User: One glutamate on a helix of MraZ, a transcriptional regulator from Lentisphaerota, meets four different side chains of a nanobody modelled against it. I'd like to learn from that site what makes a better binder.
The target chain, MraZ: MLFPGDIHITLDENRRLKLPSVVLSSYDQCGGREVVLHYWPEGSLGILPLHVWSQLYSAKGYDQAACLMDMHKRLEMQRFLQNTKRDEISAQGRLTIPVNLCACAGLVCGQEVVLTSSGQYLNAWNPQRLAEVMAHLEALDQQEREDVFAPVKPNQ
The starting nanobody: QVQLVESGGGLVQAGGSLRLSCAASGSTFSSLSMGWYRQAPGKQRDFLAVILSSGYTFYADSVKGRFTISRDNAKNTAYLQMNSLKVEDTAVYYCAAVDLSGGPKMYWGQGTQVTVSS

The predicted pose of the binder on its target:
């Protein structure tokens, strides 16, 4: 089941998100209200159902014993898990965002937060940051169209 | 109406460094979001790094730790510092700008060639 996106809410003065009923229904249908908060490099905060997180964690290979015996893999895993927190959406549909994750994701108390869908989970965004990041994605799409129609470049 | 001019490309030995510059004119630079991209012959253009108007930065995995994007709002210039260069970094490097004032608008530079020799 896909998560709906483009949902505008507010981070309150106690760093809490009150998730609308359509969002809560999505999490309830996707294994319940246990989630992992994970900061993404493009600047958003992912709110992943626990089973979605487990799939990503396994896809990275971090659940394998060989990863624990390799220093570089161990440090890579620690960096990937930096700014990650397991949590639960309350019965009232509230989720408290840790101070460090608010800082990383540019989420500001008393201000708007935009929820976007990644299909299997939602991302919480600072609205200005979202607009700028999405515009850079559109630039790539436009250039790919231009490259299809561009003259063939000489060998160099 | 933003114009972008890249400079700093050239030939460099593998393991070396280059710093690319992107000079912008025609708009308030501090409100622009700046990005660096590259395109190797016969390939699609790839995202490398973005620095948002706020100063927030993010990178493609392929260059994280080796490349650093920065901006100098007083000089209307964005930079890409490229360290530990590899032969596969050979490409034309493009600067892009996003201006959200009055609706989203994208601007591209003409590109600068970077060639990394073994």
């Amino acid at each position: 089941m896909l998560f709906p996106g483009d949902i505008h809410i507010t981070l309150d003065e106690n760093r809490r998100l009150k998730l609308p009923s359509v969002v809560l229904s999505s999490y309830d249908q996707c294994g319940g209200r246990e989630v992992v908060l994970h900061y993404w490099p493009e600047g958003s905060l992912g709110i992943l159902p626990l089973h979605v997180w487990s799939q990503l964690y396994s896809a990275k290979g971090y659940d394998q014993a060989a990863c624990l015996m390799d220093m570089h893999k161990r440090l890579e895993m620690q960096r990937f898990l930096q700014n990650t927190k397991r949590d639960e959406i309350s019965a009232q549909g509230r989720l408290t965002i840790p101070v460090n994750l608010c800082a990383c994701a540019g989420l500001v108390c008393g201000q708007e937060v935009v929820l976007t869908s990644s299909g299997q989970y939602l991302n919480a965004w600072n609205p200005q940051r979202l607009a700028e990041v999405m515009a850079h994605l559109e630039a790539l799409d436009q250039q790919e169209r231009e490259d299809v129609f561009a003259p063939v470049k000489p060998n160099q | 109406q933003v114009q972008l001019v890249e400079s700093g490309g050239g030939l460099v030995q593998a393991g070396g460094s280059l710093r690319l510059s992107c000079a912008a004119s025609g708009s308030t630079f501090s409100s622009l979001s700046m990005g660096w991209y590259r395109q190797a012959p016969g390939k699609q253009r790839d995202f490398l790094a973005v620095i948002l108007s706020s100063g927030y930065t993010f990178y493609a995995d392929s260059v994280k730790g080796r490349f650093t994007i920065s901006r100098d709002n007083a000089k209307n210039t964005a930079y890409l510092q490229m360290n530990s260069l590899k032969v596969e970094d050979t490409a034309v490097y493009y600067c892009a700008a996003v201006d959200l004032s009055g609706g989203p608008k994208m601007y591209w530079g003409q590109g600068t060639q970077v060639t990394v020799s073994s």
Which glutamate is it, and what surrounds it?

Expert: It is the target's Glu132. In the starting model it meets the binder's Ser33 from CDR1, Leu52 and Ser53 from CDR2, and Leu100 from CDR3. The target's Arg129, Val133, Ala135, His136 and Ala139 lie on helices too, while its Pro41 and Glu42 sit in a loop to one side. Every verdict on binding here, like every structure, comes from a computed prediction of the interface, not from a measurement.

User: Take S33L/V50W/L52Y first. Ser33 hydrogen-bonds to the target's His136 and lies against Glu132, Val50 touches His136, and Leu52 covers Arg129, Glu132 and Val133. How does this design do?

Expert: It ranks worse than the start, which remains the working design. Leu33 and Trp50 both reach His136, but Tyr52 loses Arg129 and the whole pose shifts. Tyr37, a framework residue, gives up His136 and Leu140. The larger side chains probably don't fit the original arrangement, though the three replacements can't be separated.

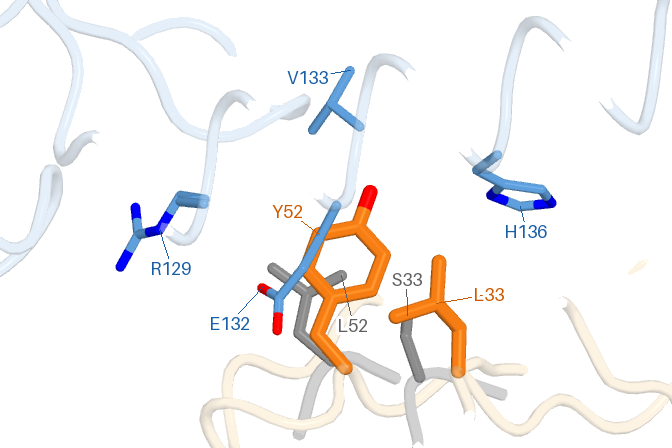
Close-up of S33L and L52Y, with old side chains gray, new ones orange, and the target's Arg129, Glu132, Val133 and His136 blue. The close-ups each come from a single predicted structure, whose polar contacts are dashed; the discussion ignores those that don't recur across predictions.

User: And S33L/L52F? That keeps Val50 and puts phenylalanine, with no hydroxyl, where Leu52 meets Arg129, Glu132 and Val133. Ser33 again loses its polar group beside Glu132 and His136.

Expert: This one ranks far worse, and the model no longer settles on a trustworthy pose. There are no dependable new contacts to read, so the cause stays open, as does each replacement's share. The start still stands.

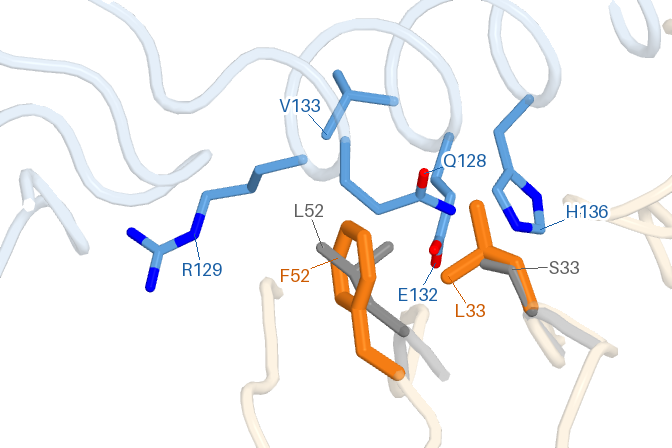
S33L and L52F laid onto the earlier design's pose, near the target's Arg129, Glu132, Val133 and His136.

User: What about S53T alone? Ser53, in CDR2, hydrogen-bonds to the target's Glu132 through both its backbone and its side chain.

Expert: It ranks better and becomes the working design. Thr53 keeps both hydrogen bonds and also rests against Glu132. Threonine is serine with an extra methyl group, so the added contact is a likely reason. Elsewhere, Ser33 gains a hydrogen bond to Glu132 and Arg45 a contact with Leu140.

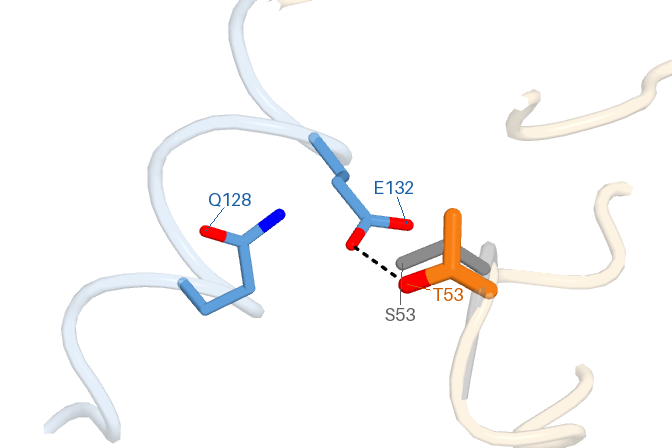
Close-up of S53T beside the target's Gln128 and Glu132.

User: Now G35D. Gly35 is in CDR1 and has only a marginal contact with the target's His136. Could an acid there do more?

Expert: It does make a hydrogen bond to His136, yet the design ranks far worse and is dropped. Ser33 loses its packing against Glu132, and Tyr37 loses both His136 and Leu140. One new polar contact probably doesn't repay those losses.

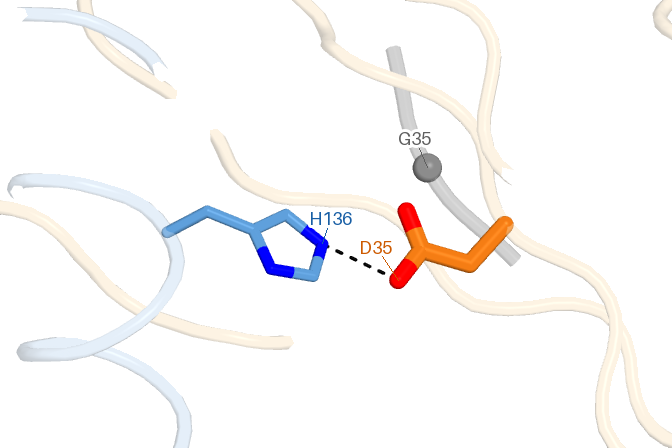
Close-up of G35D and the target's His136.

User: Suppose position 35 gets a small serine instead, paired with a change in CDR3: G35S/M106L. Met106 lies on the target's Ala139.

Expert: That pair ranks far worse, so the working design is unchanged. Ser35 has no more than glycine's slight contact with His136. Leu106 holds Ala139 and adds Leu140, but Tyr37's hydrogen bond to His136 disappears, as does Arg45's contact with Leu140. Which replacement does the harm is unclear.

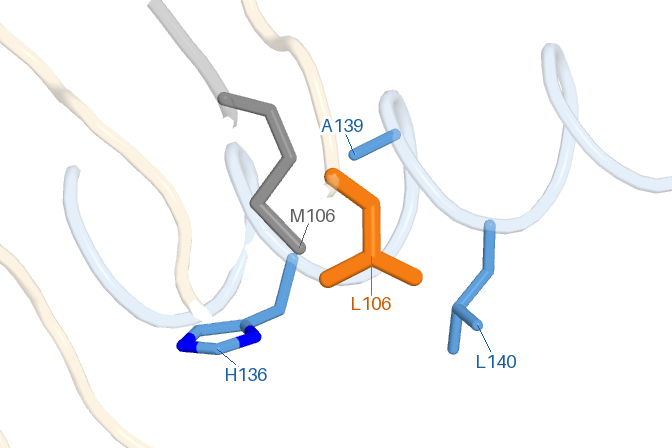
Close-up of M106L near the target's His136, Ala139 and Leu140.

User: Y56L/L100I/M106Y changes more. Tyr56, in CDR2, hydrogen-bonds to the target's Tyr39 and to the backbone of Pro41 and Gly43, and also packs against Tyr39, Glu42, Gly43 and Arg129. In CDR3, Leu100 covers Ala131 and Glu132, and Met106 sits on Ala139.

Expert: The design ranks better and is carried forward. Leu56 keeps only Arg129 of all those contacts, and Ile100 touches the same pair as leucine did. Tyr106 spreads over Ala135, Glu138 and Ala139, and the framework's Trp108 also lies on Ala139. The broader aromatic contact at 106 may be what helps, but nothing here isolates it.

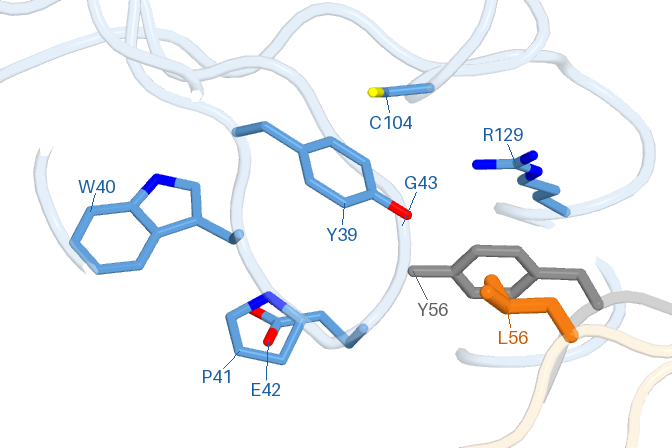
Close-up of Y56L with the target's Tyr39, Pro41, Glu42, Gly43 and Arg129.

User: If an aromatic suits 106, is a bigger one an option? S33T/I100L/Y106W also restores leucine at 100, over Ala131 and Glu132, and adds a methyl at Ser33, which now hydrogen-bonds to both Glu132 and His136. Tyr106 covers Ala135, Glu138 and Ala139.

Expert: This combination ranks far worse and isn't kept. Thr33 holds on to Glu132 and His136, with its backbone now bonding to His136, and Leu100 keeps its contacts. Trp106 hydrogen-bonds to the backbone of Ala135 and packs on Ala139 and Gln142, but leaves Glu138. Leu52 also loses Arg129. These contacts don't account for so large a drop.

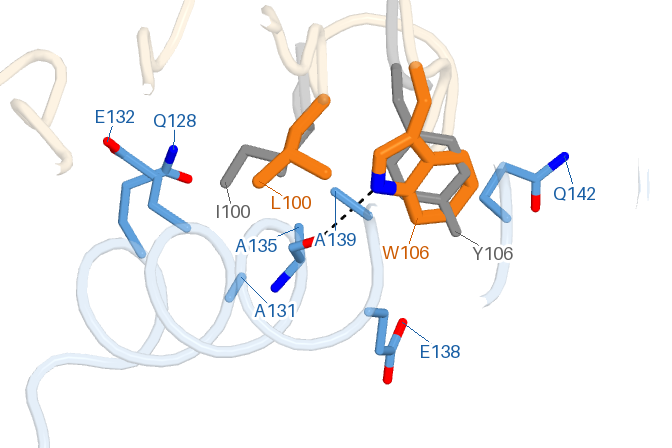
Close-up of I100L and Y106W near the target's Ala131, Glu132, Ala135, Glu138, Ala139 and Gln142.

User: V50L/L56I only trades one greasy side chain for another, both in CDR2. Val50 touches the target's His136; Leu56 lies on Arg129.

Expert: It ranks worse, and the working design stays. Leu50 still meets His136, but Ile56 has almost no contact with Arg129. Around them, Phe58 swaps Val133 for Pro41, Ser33 loses its hydrogen bond to Glu132, and Tyr106 leaves Ala135. The weaker hold on Arg129 may contribute, though the two replacements come together.

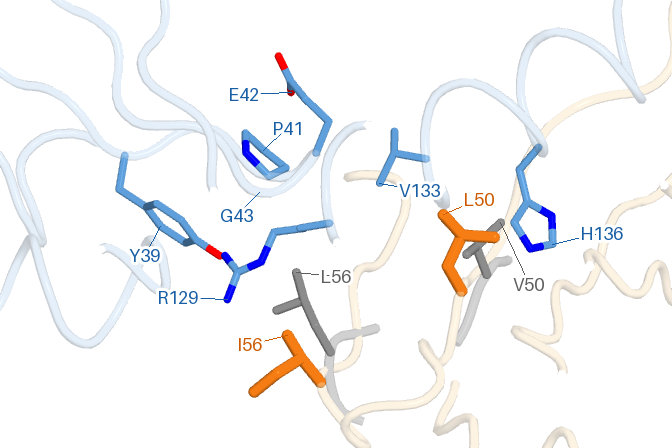
Close-up of V50L and L56I near the target's Arg129, Val133 and His136.

User: Back to Leu52, which spans the target's Arg129, Glu132 and Val133. What does L52W do by itself?

Expert: It ranks far worse, with no pose the model can stand behind. Since this is a single replacement, the fall belongs to it. Tryptophan is much larger than leucine and is probably too big for this spot. Leu52 remains.

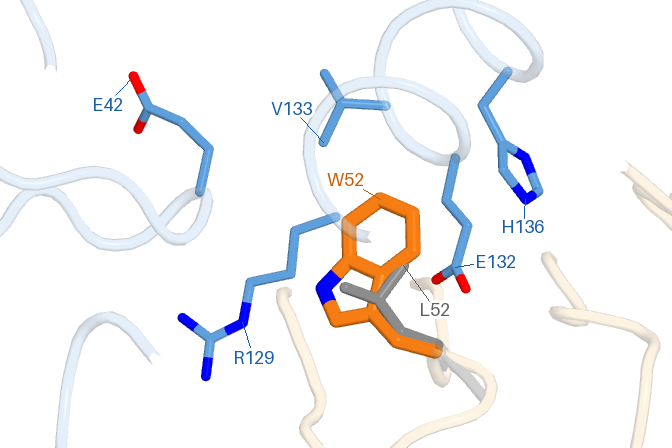
Close-up of L52W near the target's Arg129, Glu132, Val133 and His136.

User: Next is T53S/F58W/V98L. Thr53 has its two hydrogen bonds and its packing at Glu132, Phe58 in CDR2 covers Glu42 and Val133, and Val98 in CDR3 touches Ala135 and His136.

Expert: The design ranks far worse and is set aside. Ser53 keeps the hydrogen bonds but not the packing, while Leu98 touches the same residues as valine. Trp58 moves to His136, the pose shifts, and Tyr37 loses His136 and Leu140. Arg45 turns to the target's Phe149 instead. The larger side chains may force that shift, but blame can't be divided among the three.

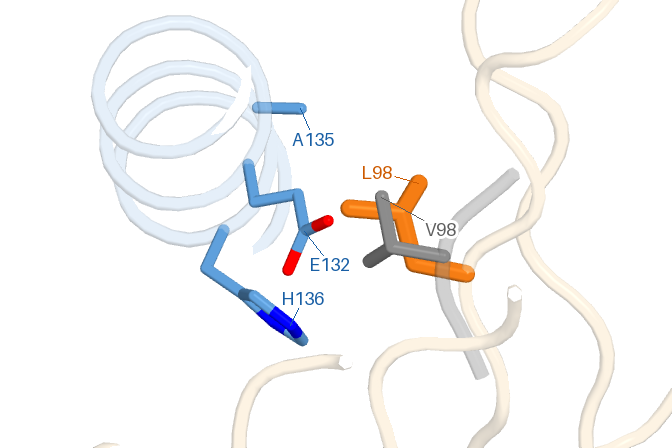
Close-up of V98L near the target's Glu132, Ala135 and His136.

User: How about S33D alone? Ser33 hydrogen-bonds to Glu132 and His136 and packs against both.

Expert: It ranks far worse, and no reliable pose emerges. An aspartate here would bring a negative charge to the target's negative Glu132, so repulsion is a likely cause. Serine stays in the working design.

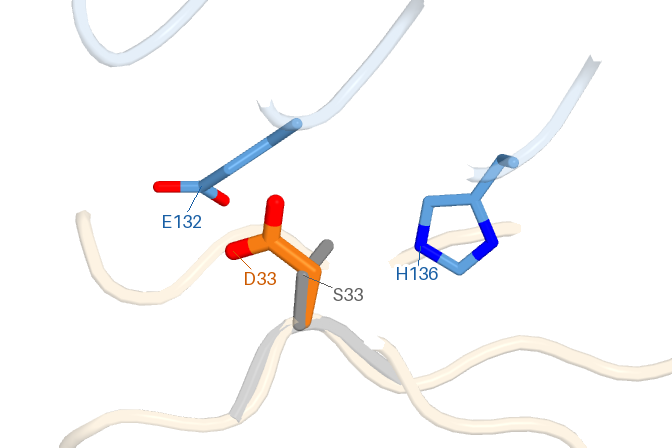
S33D laid onto the earlier design's pose, near the target's Glu132 and His136.

User: Then Y106R puts a positive charge near the target's Glu138. Tyr106 now packs on Ala135, Glu138 and Ala139.

Expert: The salt bridge to Glu138 does form, and the design still ranks far worse. Arg106 keeps Ala139 but loses Ala135. Hydrogen bonds even appear elsewhere, from Thr53 to Gln128 and from Tyr37 to the backbone of His136. Perhaps the lost aromatic surface costs more than the charge pair returns. Tyr106 stays.

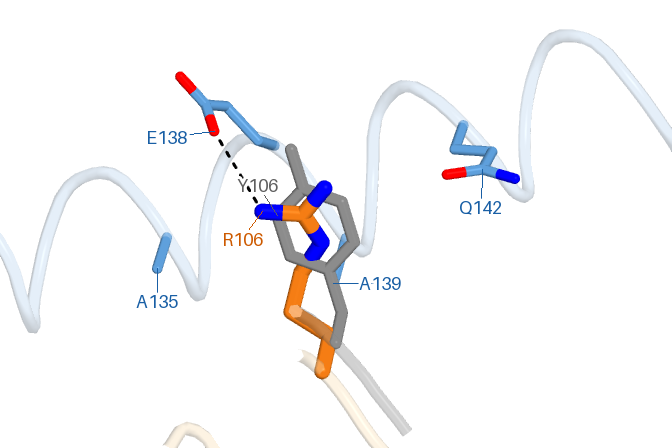
Close-up of Y106R near the target's Ala135, Glu138, Ala139 and Gln142.

User: M34L/L52A/F58L goes smaller at two CDR2 contacts. Leu52 covers Arg129, Glu132 and Val133, Phe58 covers Glu42 and Val133, and Met34, in CDR1, only grazes His136.

Expert: It ranks far worse, again without a dependable pose. Alanine and leucine offer less surface than the leucine and phenylalanine they replace, which may weaken the hold. The three changes can't be told apart, and none is kept.

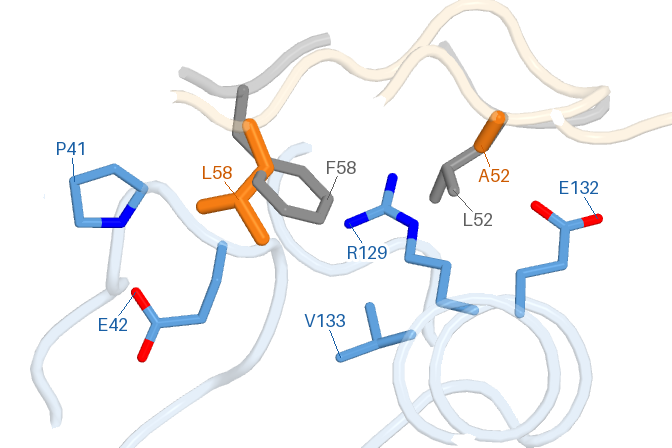
Close-up of L52A and F58L near the target's Pro41, Glu42, Arg129, Glu132 and Val133.

User: If a negative charge at 33 does badly, would a positive one suit Glu132? S33K/L56H/Y106G tests it in company. Ser33 bonds to Glu132 and His136, Leu56 lies on Arg129, and Tyr106 covers Ala135, Glu138 and Ala139.

Expert: The combination ranks far worse and yields no trustworthy pose, so lysine's own effect is unknown. Glycine has no side chain to replace tyrosine's contacts, which is one plausible cost. The working design is unchanged.

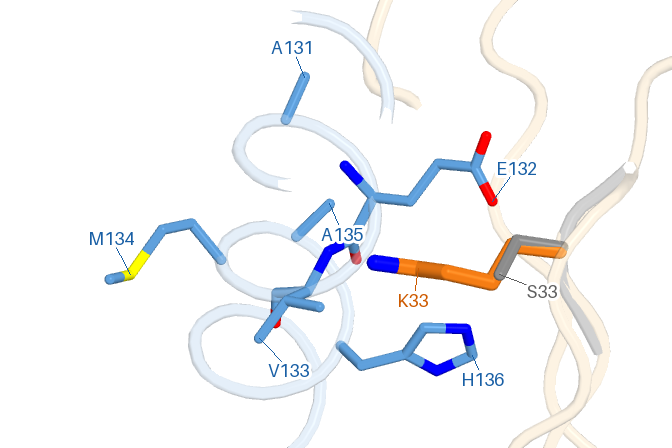
S33K laid onto the earlier design's pose, near the target's Glu132, Ala135 and His136.

User: And L52V, a modest trim of the residue over Arg129, Glu132 and Val133?

Expert: Modest as it looks, it ranks far worse. Val52 reaches only Glu132, losing Arg129 and Val133, probably because it is shorter than leucine. Ser33's backbone gains a hydrogen bond to His136 and Tyr106 gains one to Glu138, but neither rescues the design. Leucine stays.

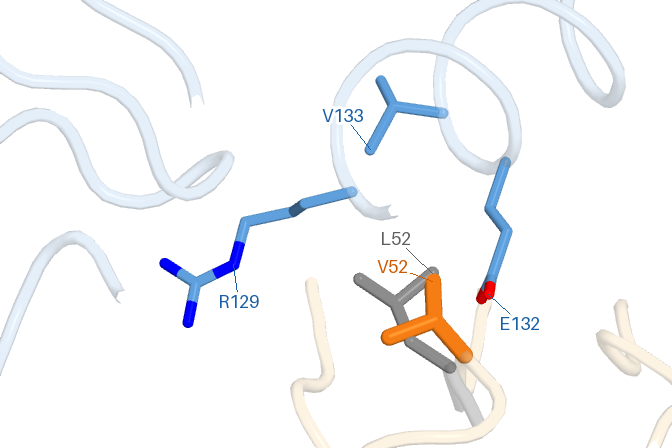
Close-up of L52V near the target's Arg129, Glu132 and Val133.

User: T53N/P104W is next. Thr53 bonds to and packs on Glu132; Pro104, in CDR3, makes only a faint contact with Ala135.

Expert: It ranks far worse, and the pose is not credible. Tryptophan is far bulkier than proline and may not fit, but asparagine changes a working contact at the same time. Neither can be singled out, and both are dropped.

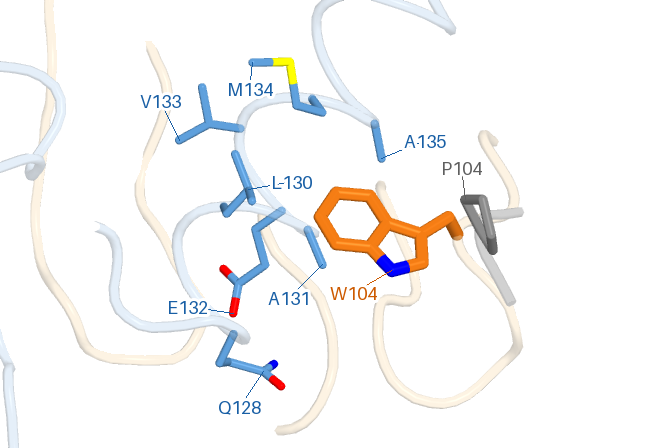
P104W laid onto the earlier design's pose, near the target's Ala131, Glu132 and Ala135.

User: M34I/S54D pairs a quiet position with a new charge. Met34 scarcely meets His136, and Ser54, in CDR2, has no lasting contact with the target.

Expert: This design ranks better and becomes the working design. Asp54 packs against the target's Arg129 and forms a salt bridge with it, joining opposite charges. That is the likelier source of the gain, since Ile34 touches no more than methionine did, but the pair was not split. Tyr106 also trades Ala135 for Gln142.

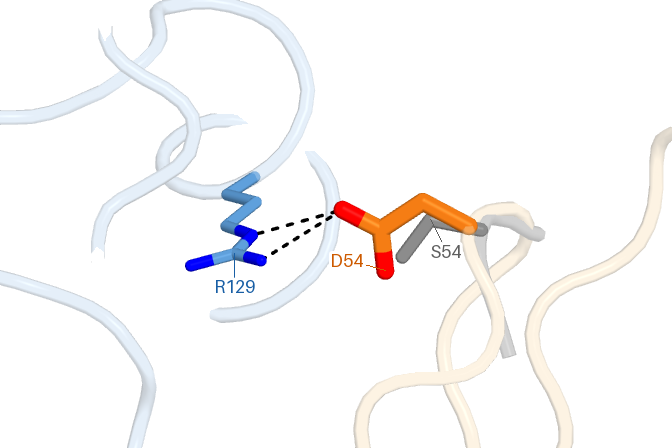
Close-up of S54D and the target's Arg129.

User: With Arg129 so near, could an acid work at 52 too? L52E would replace the leucine over Arg129, Glu132 and Val133.

Expert: It ranks far worse, with no confident placement. Glu132 is just as near, and a charged side chain is probably a poor substitute for leucine's greasy one. Leu52 is retained.

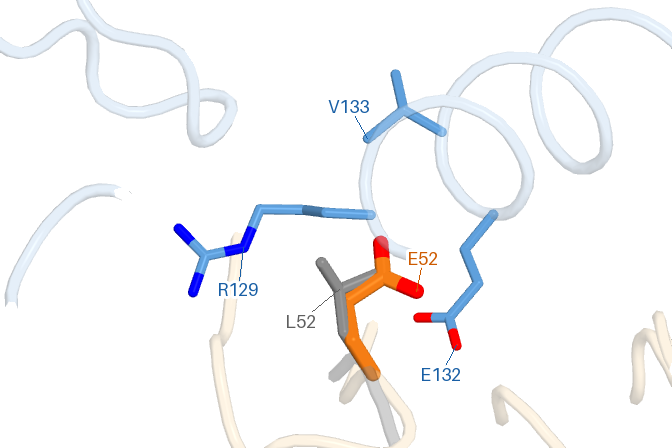
Close-up of L52E near the target's Arg129, Glu132 and Val133.

User: So which design comes out on top?

Expert: The best is the one carrying S53T, Y56L, L100I, M106Y, M34I and S54D. It ranks far better than the start, and its predicted interface is confident.
The final nanobody: QVQLVESGGGLVQAGGSLRLSCAASGSTFSSLSIGWYRQAPGKQRDFLAVILTDGLTFYADSVKGRFTISRDNAKNTAYLQMNSLKVEDTAVYYCAAVDISGGPKYYWGQGTQVTVSS

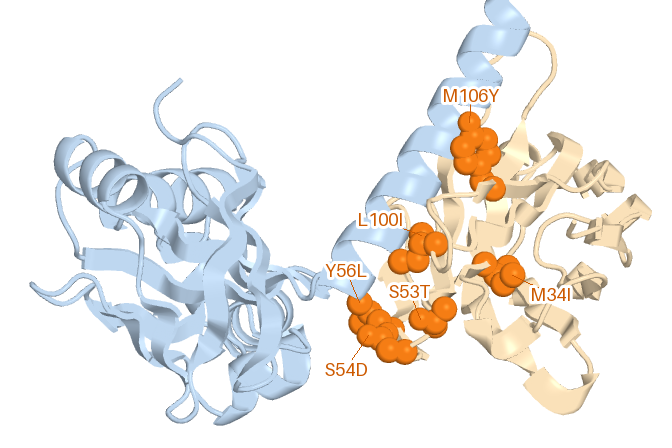
The whole final complex, target pale blue and binder pale orange, with the side chains that differ from the start as orange spheres.

User: What, then, does this target want from a binder?

Expert: The predictions favor a leucine at 52, across Arg129, Glu132 and Val133. Tryptophan, valine and glutamate each fail there alone, and phenylalanine, tyrosine and alanine fail in company, so both size and greasiness seem to matter. Beside it, they favor a small polar residue at each of two positions facing Glu132. Threonine at 53 beats serine on its own, and serine at 33 outlasts everything tried, with aspartate clearly harmful.

Arg129 appears to welcome an acid at 54, although Asp54 arrived with Ile34. Leu56 also rests on Arg129, but its benefit, like that of Ile100 over Ala131 and Glu132, was never isolated. At 106, tyrosine suits the patch around Glu138, Ala139 and Gln142. Arginine is worse there despite its salt bridge, while leucine, tryptophan and glycine were tried only in combinations.

Greasy side chains at 50, 58 and 98 hold His136, the Pro41 to Glu42 loop with Val133, and Ala135. Their replacements all came in losing groups, so caution is wiser than a firm rule. The framework's Tyr37, Arg45 and Trp108 add contacts and were never varied.

What to avoid is a negative charge facing Glu132, a resized side chain at 52, and an aspartate at 35, which costs neighboring contacts. A new hydrogen bond or salt bridge is predicted to help only when the packing around it survives.